Changing an antibody Fv against a Beijerinckiaceae acylphosphatase

The target is an acylphosphatase from Beijerinckiaceae: MSERALHVRVTGRVQGVNYRNFTVTAARGLAVEGWVRNCEDGSVEAALRGPGQALSDLIGIMRKGPPQGQVDDLEVRSADHGAAAEPPRDAYVF

The starting Fv, with heavy (H:) and light (L:) chains each numbered sequentially, is: VH: EVQLVQSGAEVKKPGSSVKVSCKASGYTFTDSNMHWVRQAPGQGLEWIGYIDPENGNTKYAQKFQGRVTLTSDKSTSTAYMELSSLRSEDTAVYYCARALKYPGAFDVWGQGTTVTVSS VL: DIQMTQSPSSLSASVGDRVTITCRASEHIVGALSWYQQKPGKVPKLLIYNTIFEQEGVPSRFSGSGSGTDFTLTISSLQPEDVATYYCQHSYNGRWTFGQGTRLEIK

Backbone model:
């Protein structure tokens, strides 16, 4: 199997703690493509595309999060393959 | 082929200790944590702890803290579990298992080592 | 420690049935959930890791889902070789905990 596409939503103390840059750095280190953004409800969401193992590793890193943050929940679902290629205007892209 | 090969069955008396070995092959030993899991007869799986063979760091389940010691030898690619002050309820099959890189699910298991504790 | 409770403890189903096994955490957790299959007399085998990812070589009829406290393993069309005990396992941030197991039999 070549690639998967996923949608991730993260809740907790995840905005204002460098979470988006943390995610970008990890994703680029794993050659995962996609984007991450802050949502108005205080959560963070991401759309990811890449090989299954790289995606699994990135999700594990995102569950830990940056040292200043606290992840309370991370939901992962399969997503349309094109979602990672169509970032919202306010997203950090990788 | 990734393999974990464990030492043979042990019969022990209460109060004694047992040391089980787990020799790894087919991958870089220091790249993955080694976990230990046991299964008493007719019972489920119970996590014991892990060792990071790169630096020797360990973590133990609270139930086993103070009775278990995990070690490893990089030069022989072998992990060891020593369990002391054995009781009859320690009778079980003991497995070593390799963890996937973060998060640590157990993708390769040893064949198991039966430890029987009886008076 | 976090407790993982599986439901049901055992079940019997017919070949071709859709089977659902659930795993509930004692508290809301952030964690990867894995599922293992242990056939009688065999060592455990990883089926699902990180909640939704199928291990290499696992038949496509197996799938995982869930978050928070509730996680599910689904077998879309039960096969005779699926007779086994299934365990969930939480693995996150220094904690590794197995559920008590679900024994699956064929009618």
């Amino acid at each position: 199997m070549s690639e998967r596409a996923l949608h991730v939503r993260v809740t907790g103390r995840v905005q204002g703690v460098n979470y988006r840059n943390f995610t970008v750095t990890a994703a680029r280190g794993l050659a995962v493509e996609g984007w991450v953004r802050n949502c108005e409800d205080g959560s963070v969401e991401a759309a990811l595309r890449g090989p299954g193992q790289a995606l699994s590793d990135l999700i594990g890193i995102m569950r830990k999060g940056p040292p200043q943050g606290q992840v309370d929940d991370l939901e992962v679902r399969s997503a349309d393959h094109g979602a990672a290629a169509e970032p919202p205007r306010d997203a950090y892209v990788f | 082929e990734v393999q974990l090969v464990q030492s043979g069955a042990e019969v022990k008396k209460p109060g004694s200790s047992v040391k089980v070995s787990c020799k790894a092959s087919g991958y870089t030993f220091t790249d993955s944590n080694m976990h230990w899991v046991r299964q008493a007869p007719g019972q489920g799986l119970e996590w014991i702890g892990y060792i990071d063979p790169e630096n020797g760091n360990t973590k133990y389940a609270q139930k086993f803290q103070g009775r278990v010691t995990l070690t490893s030898d990089k030069s022989t690619s072998t992990a060891y579990m020593e369990l002391s002050s054995l009781r009859s309820e320690d009778t079980a099959v003991y497995y070593c298992a390799r963890a996937l890189k973060y998060p640590g699910a157990f993708d390769v298991w040893g064949q198991g080592t039966t430890v029987t504790v009886s008076s | 420690d976090i407790q993982m409770t599986q439901s049901p403890s055992s079940l019997s189903a017919s070949v071709g049935d859709r089977v659902t096994i659930t795993c509930r955490a004692s508290e809301h957790i952030v964690g990867a959930l894995s599922w293992y299959q242990q056939k009688p007399g065999k060592v455990p085998k990883l089926l699902i890791y990180n909640t939704i990812f199928e291990q290499e070589g696992v038949p496509s009829r197996f799938s995982g889902s869930g978050s928070g406290t509730d996680f599910t393993l689904t077998i879309s069309s039960l096969q005779p070789e699926d007779v086994a005990t299934y365990y969930c396992q939480h693995s996150y941030n220094g904690r590794w905990t197995f559920g008590q197991g679900t024994r699956l039999e064929i009618k």

Every structure here, and every gain, loss or tie in binding, is a computational estimate rather than a measurement.

The first mutant is L:V30->K, in CDR-L1, where the valine rests against R63, V71, D72 and D73 of the target (whose residues carry no prefix). The change leaves the Fv a much weaker predicted binder. The model cannot place the mutant reliably, so there are no new contacts to read. Lysine might seem a match for the aspartates, but it probably fits poorly where a compact side chain sat, and it brings positive charge near R63.

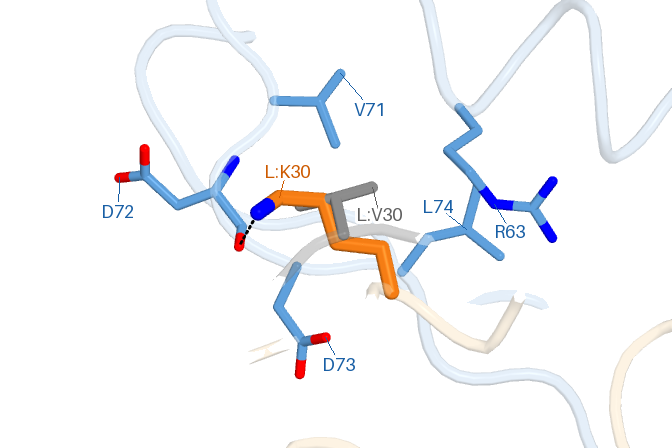
L:V30->K beside target R63, V71, D72, D73 and L74, with the old side chain gray, the new one orange and the target's residues blue. Only one of the repeated predictions is pictured each time, with dashes for its possible hydrogen bonds; the text counts only contacts that most of the models share.

L:F53->N changes a CDR-L2 phenylalanine that lies across L6 on a target strand and G52, L55, S56 and I59 on a helix. If I had to sum up the prediction in a word, it'd be worse, and by a wide margin. No dependable pose emerges. The patch is largely hydrophobic, and a small polar amide presumably cannot cover it as the ring does.

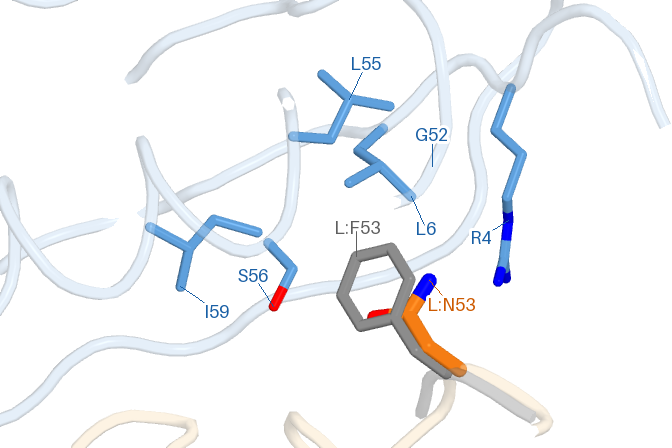
L:F53->N laid onto the earlier design's pose, with target R4, L6, G52, L55, S56 and I59.

Next door, L:I52->R replaces an isoleucine that leans on the target's V76. Were the binder to take this on, the expected result would be a large loss of binding. The docking becomes uncertain. I suspect that arginine gives up a good nonpolar contact while adding charge to a region that already holds the target's R4.

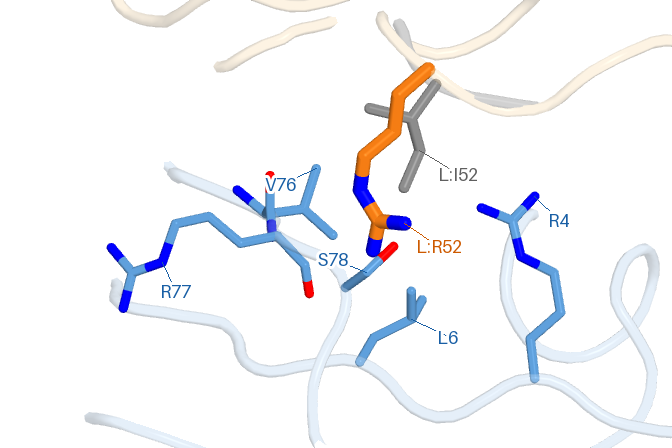
L:I52->R laid onto the earlier design's pose, with target R4, L6, V76, R77 and S78.

L:A32->V enlarges a CDR-L1 alanine that only grazes R63. It leaves the Fv a weaker binder in the prediction, without a well-defined pose. So light a contact explains little, though there may be no room here for much more than a methyl group.

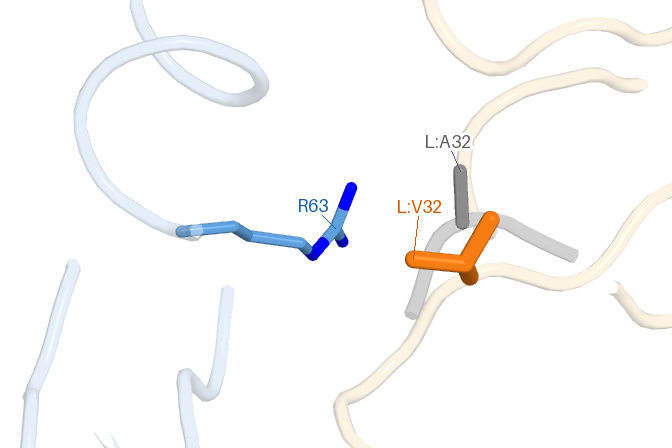
L:A32->V next to target R63.

L:G31->E puts an acid in place of the neighbouring glycine, which also just brushes R63. In a word, the computed outcome is worse. A salt bridge to the arginine is easy to imagine, but no trustworthy complex appears to support it. Perhaps the loop needs glycine's backbone freedom, or cannot fit a side chain here.

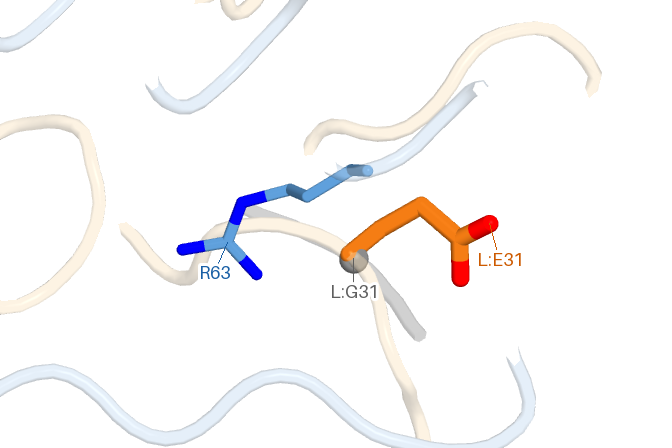
L:G31->E next to target R63.

L:V30->G removes the side chain that meets R63, V71, D72 and D73. Were the binder to adopt it, the predicted result would be a loss of binding, though a milder one than with lysine. The placement is again unreliable. Taken together, the two changes suggest that valine supplies useful packing, which neither an empty space nor a long charged chain replaces.

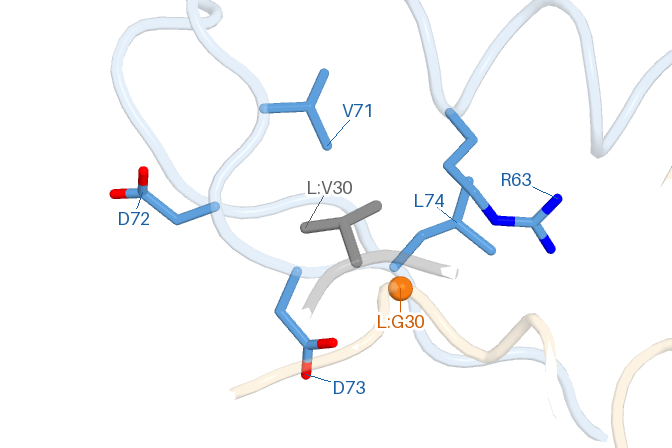
L:V30->G with target R63, V71, D72, D73 and L74.

L:N50->L alters a CDR-L2 asparagine that hydrogen-bonds to S56, including its backbone, and to R63. This leaves the Fv a far weaker modelled binder, with no settled position on the target. Leucine is similar in size, but its side chain cannot form hydrogen bonds, so the likely cost is those polar links to the helix.

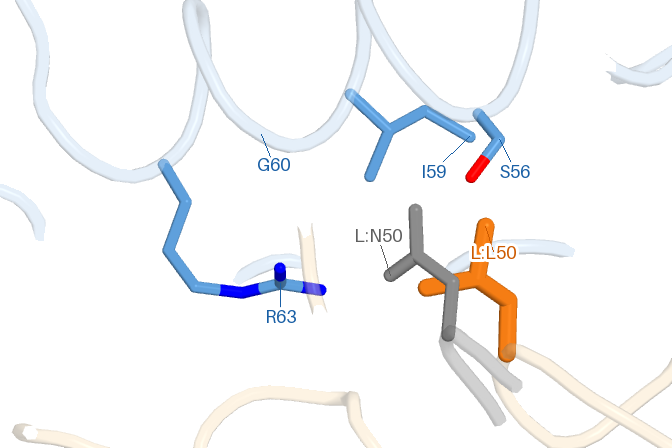
L:N50->L with target S56, I59, G60 and R63.

L:Y49->T changes the framework tyrosine just before CDR-L2, whose ring rests on S56. My one-word summary of the prediction would be better, and this mutant becomes the running best. The threonine hydrogen-bonds to S56, while elsewhere the bonds from L:H28 to the backbone of D72 and from the backbone of L:G68 to D73 disappear. A small hydroxyl side chain may suit the serine better than a bulky ring, letting the Fv settle a little differently.

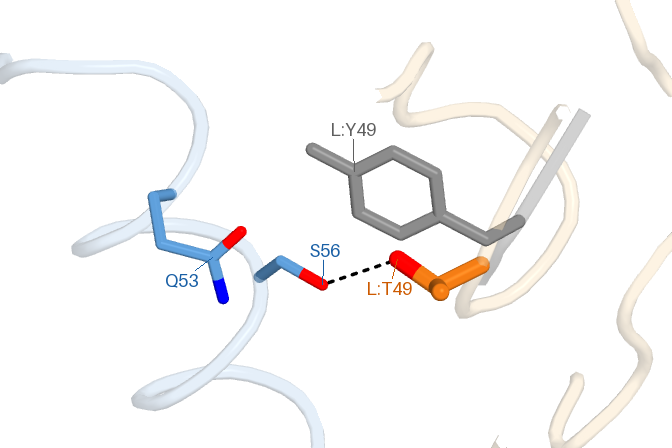
L:Y49->T with target Q53 and S56.

On this background comes L:V30->K again. The valine now contacts R63, D73 and L74, and its backbone hydrogen-bonds to R63. Were the running best to take on the lysine, the computed result would be a steep loss of binding. As before, the pose is unresolved, which suggests that the objection to a long cation beside R63 survives the rearranged contacts.

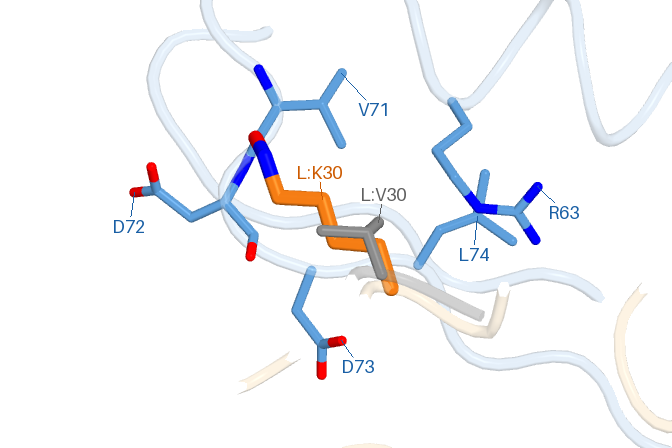
L:V30->K on the L:T49 background, with target R63, V71, D72, D73 and L74.

L:F53->R replaces the ring that, in the running best, touches R4, L6, L55, S56 and I59. It leaves a binder predicted to be much weaker, and one the model cannot dock with any assurance. Arginine has the bulk that asparagine lacked, so size alone seems insufficient. Both lose the nonpolar ring, and arginine may also be repelled by R4.

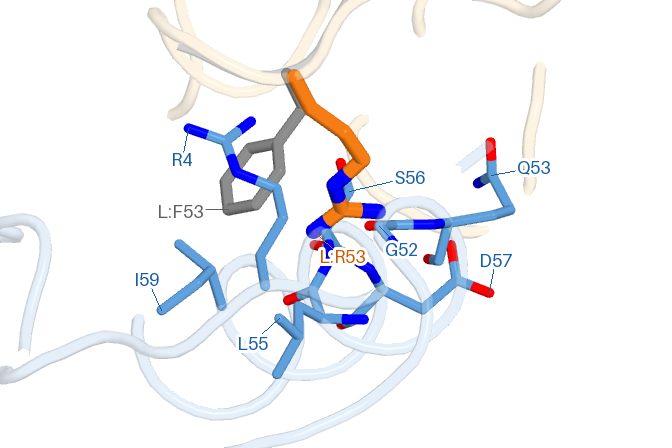
L:F53->R laid onto the earlier design's pose, with target R4, G52, Q53, L55, S56, D57 and I59.

L:E54->L changes the glutamate that forms a salt bridge with the target's R4. The word for the predicted effect is worse, and greatly so. There is no credible complex to inspect, but leucine cannot pair with an arginine, and losing that charge pairing is the simplest explanation.

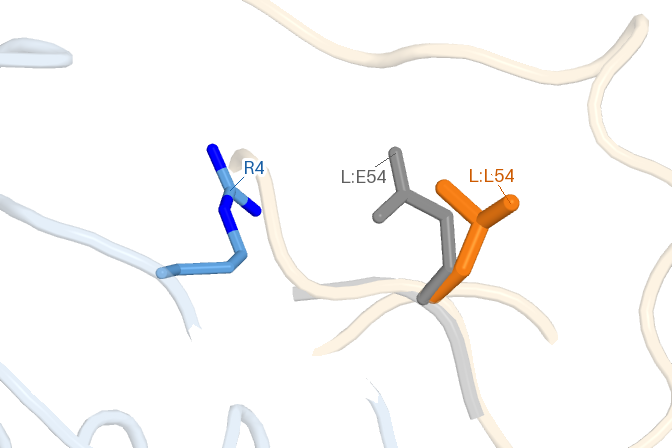
L:E54->L next to target R4.

L:N50->D turns an amide into a carboxylate. The asparagine still hydrogen-bonds to S56 and R63, and now also lies against I59. Were the binder to make this swap, a large loss of binding would be expected. The pose is left in doubt. Aspartate keeps the shape and could attract R63, but like leucine it has no side-chain hydrogen to donate. I infer that the site needs the neutral amide, probably as a donor to the S56 backbone carbonyl.

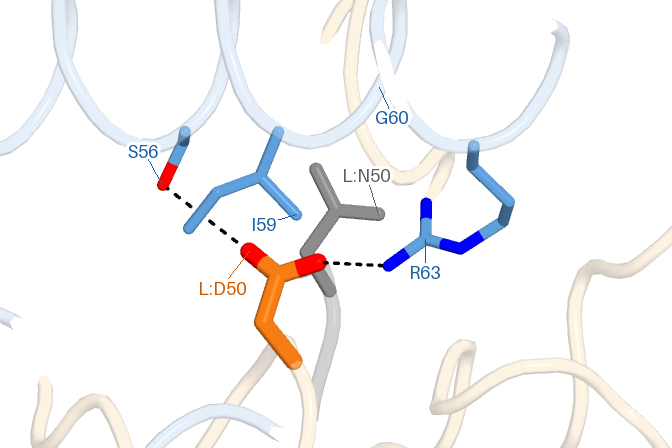
L:N50->D with target S56, I59, G60 and R63.

In CDR-H3, H:P103->S replaces a proline that has no consistent contact with the target. The change leaves the Fv a much stronger predicted binder, and it joins L:Y49->T in the running best. The serine makes only glancing contact with S56 and R63, too little to explain the gain. Removing proline's backbone constraint may let the loop sit more comfortably against the helix, but that is conjecture.

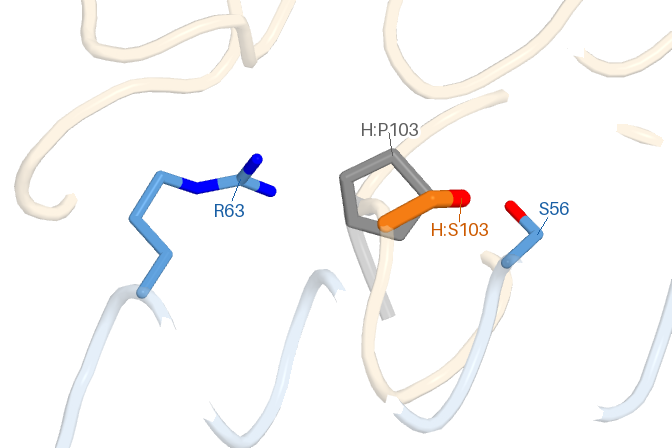
H:P103->S with target S56 and R63.

H:Y102->L changes the adjacent tyrosine, which lies along the helix over D57, G60 and I61. Summed up in a word, the modelled outcome is worse, by a long way. Leucine keeps D57 and I61 but loses G60, and L:F53 loses a contact it has with G52 in the running best. Glycine leaves a flat spot on a helix, which a ring probably covers better than a branched side chain.

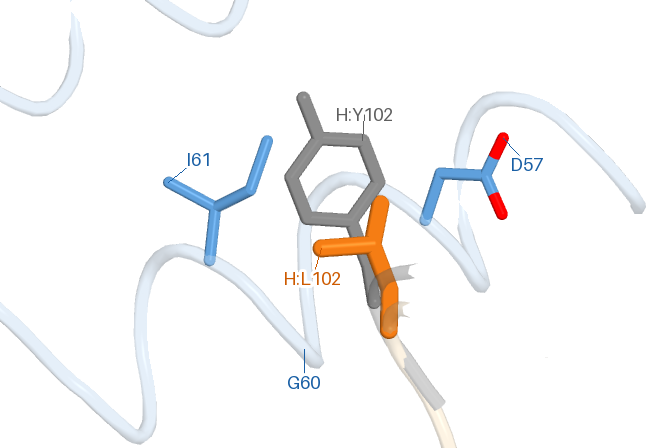
H:Y102->L with target D57, G60 and I61.

L:A32->Q lengthens the alanine, which by now sits properly against R63. Were the binder to carry it, the predicted result would be a large loss of binding. No reliable arrangement emerges. Since nonpolar valine and polar glutamine both do worse than alanine, crowding seems a likelier cause than polarity.

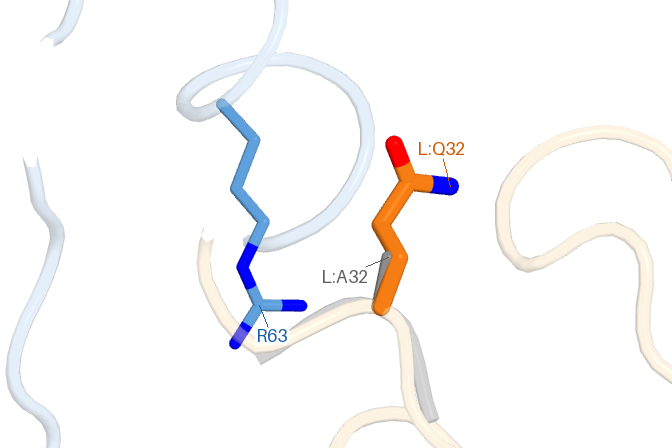
L:A32->Q next to target R63.

The best design overall carries L:Y49->T + H:P103->S. It is predicted to bind far better than the starting Fv, with a confidently modelled interface.

Its sequence is: VH: EVQLVQSGAEVKKPGSSVKVSCKASGYTFTDSNMHWVRQAPGQGLEWIGYIDPENGNTKYAQKFQGRVTLTSDKSTSTAYMELSSLRSEDTAVYYCARALKYSGAFDVWGQGTTVTVSS VL: DIQMTQSPSSLSASVGDRVTITCRASEHIVGALSWYQQKPGKVPKLLITNTIFEQEGVPSRFSGSGSGTDFTLTISSLQPEDVATYYCQHSYNGRWTFGQGTRLEIK

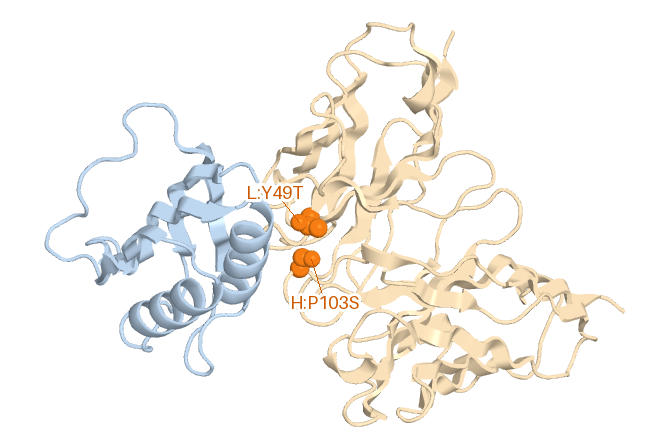
The whole final complex, with the target pale blue, the binder pale orange and the side chains that differ from the start as orange spheres.

The predictions favor a binder that grips the target's helix from G52 to R63 and the strands beside it, mostly through the light chain. They favor aromatic rings at L:F53, over L6, L55 and I59, and at H:Y102, over D57, G60 and I61. The polar anchors are a neutral amide at L:N50 for S56 and R63, a small hydroxyl at L:T49 for S56, and an acid at L:E54 for R4. Around R63, they prefer compact residues: L:V30, L:G31 and L:A32. Isoleucine is preferred to arginine at L:I52, whose backbone hydrogen-bonds to R4 in the final model, and serine to proline at H:S103. L:Y92 also rests on R63, but is untested.

The predictions argue against placing positive charge near R4 or R63, enlarging the small CDR-L1 residues, stripping L:V30 of its side chain, and giving up either ring or the salt bridge. Nor do they reward an acid simply for being near R63. Because most of the weaker mutants lack a dependable pose, these preferences are firmer than the reasons I have offered for them.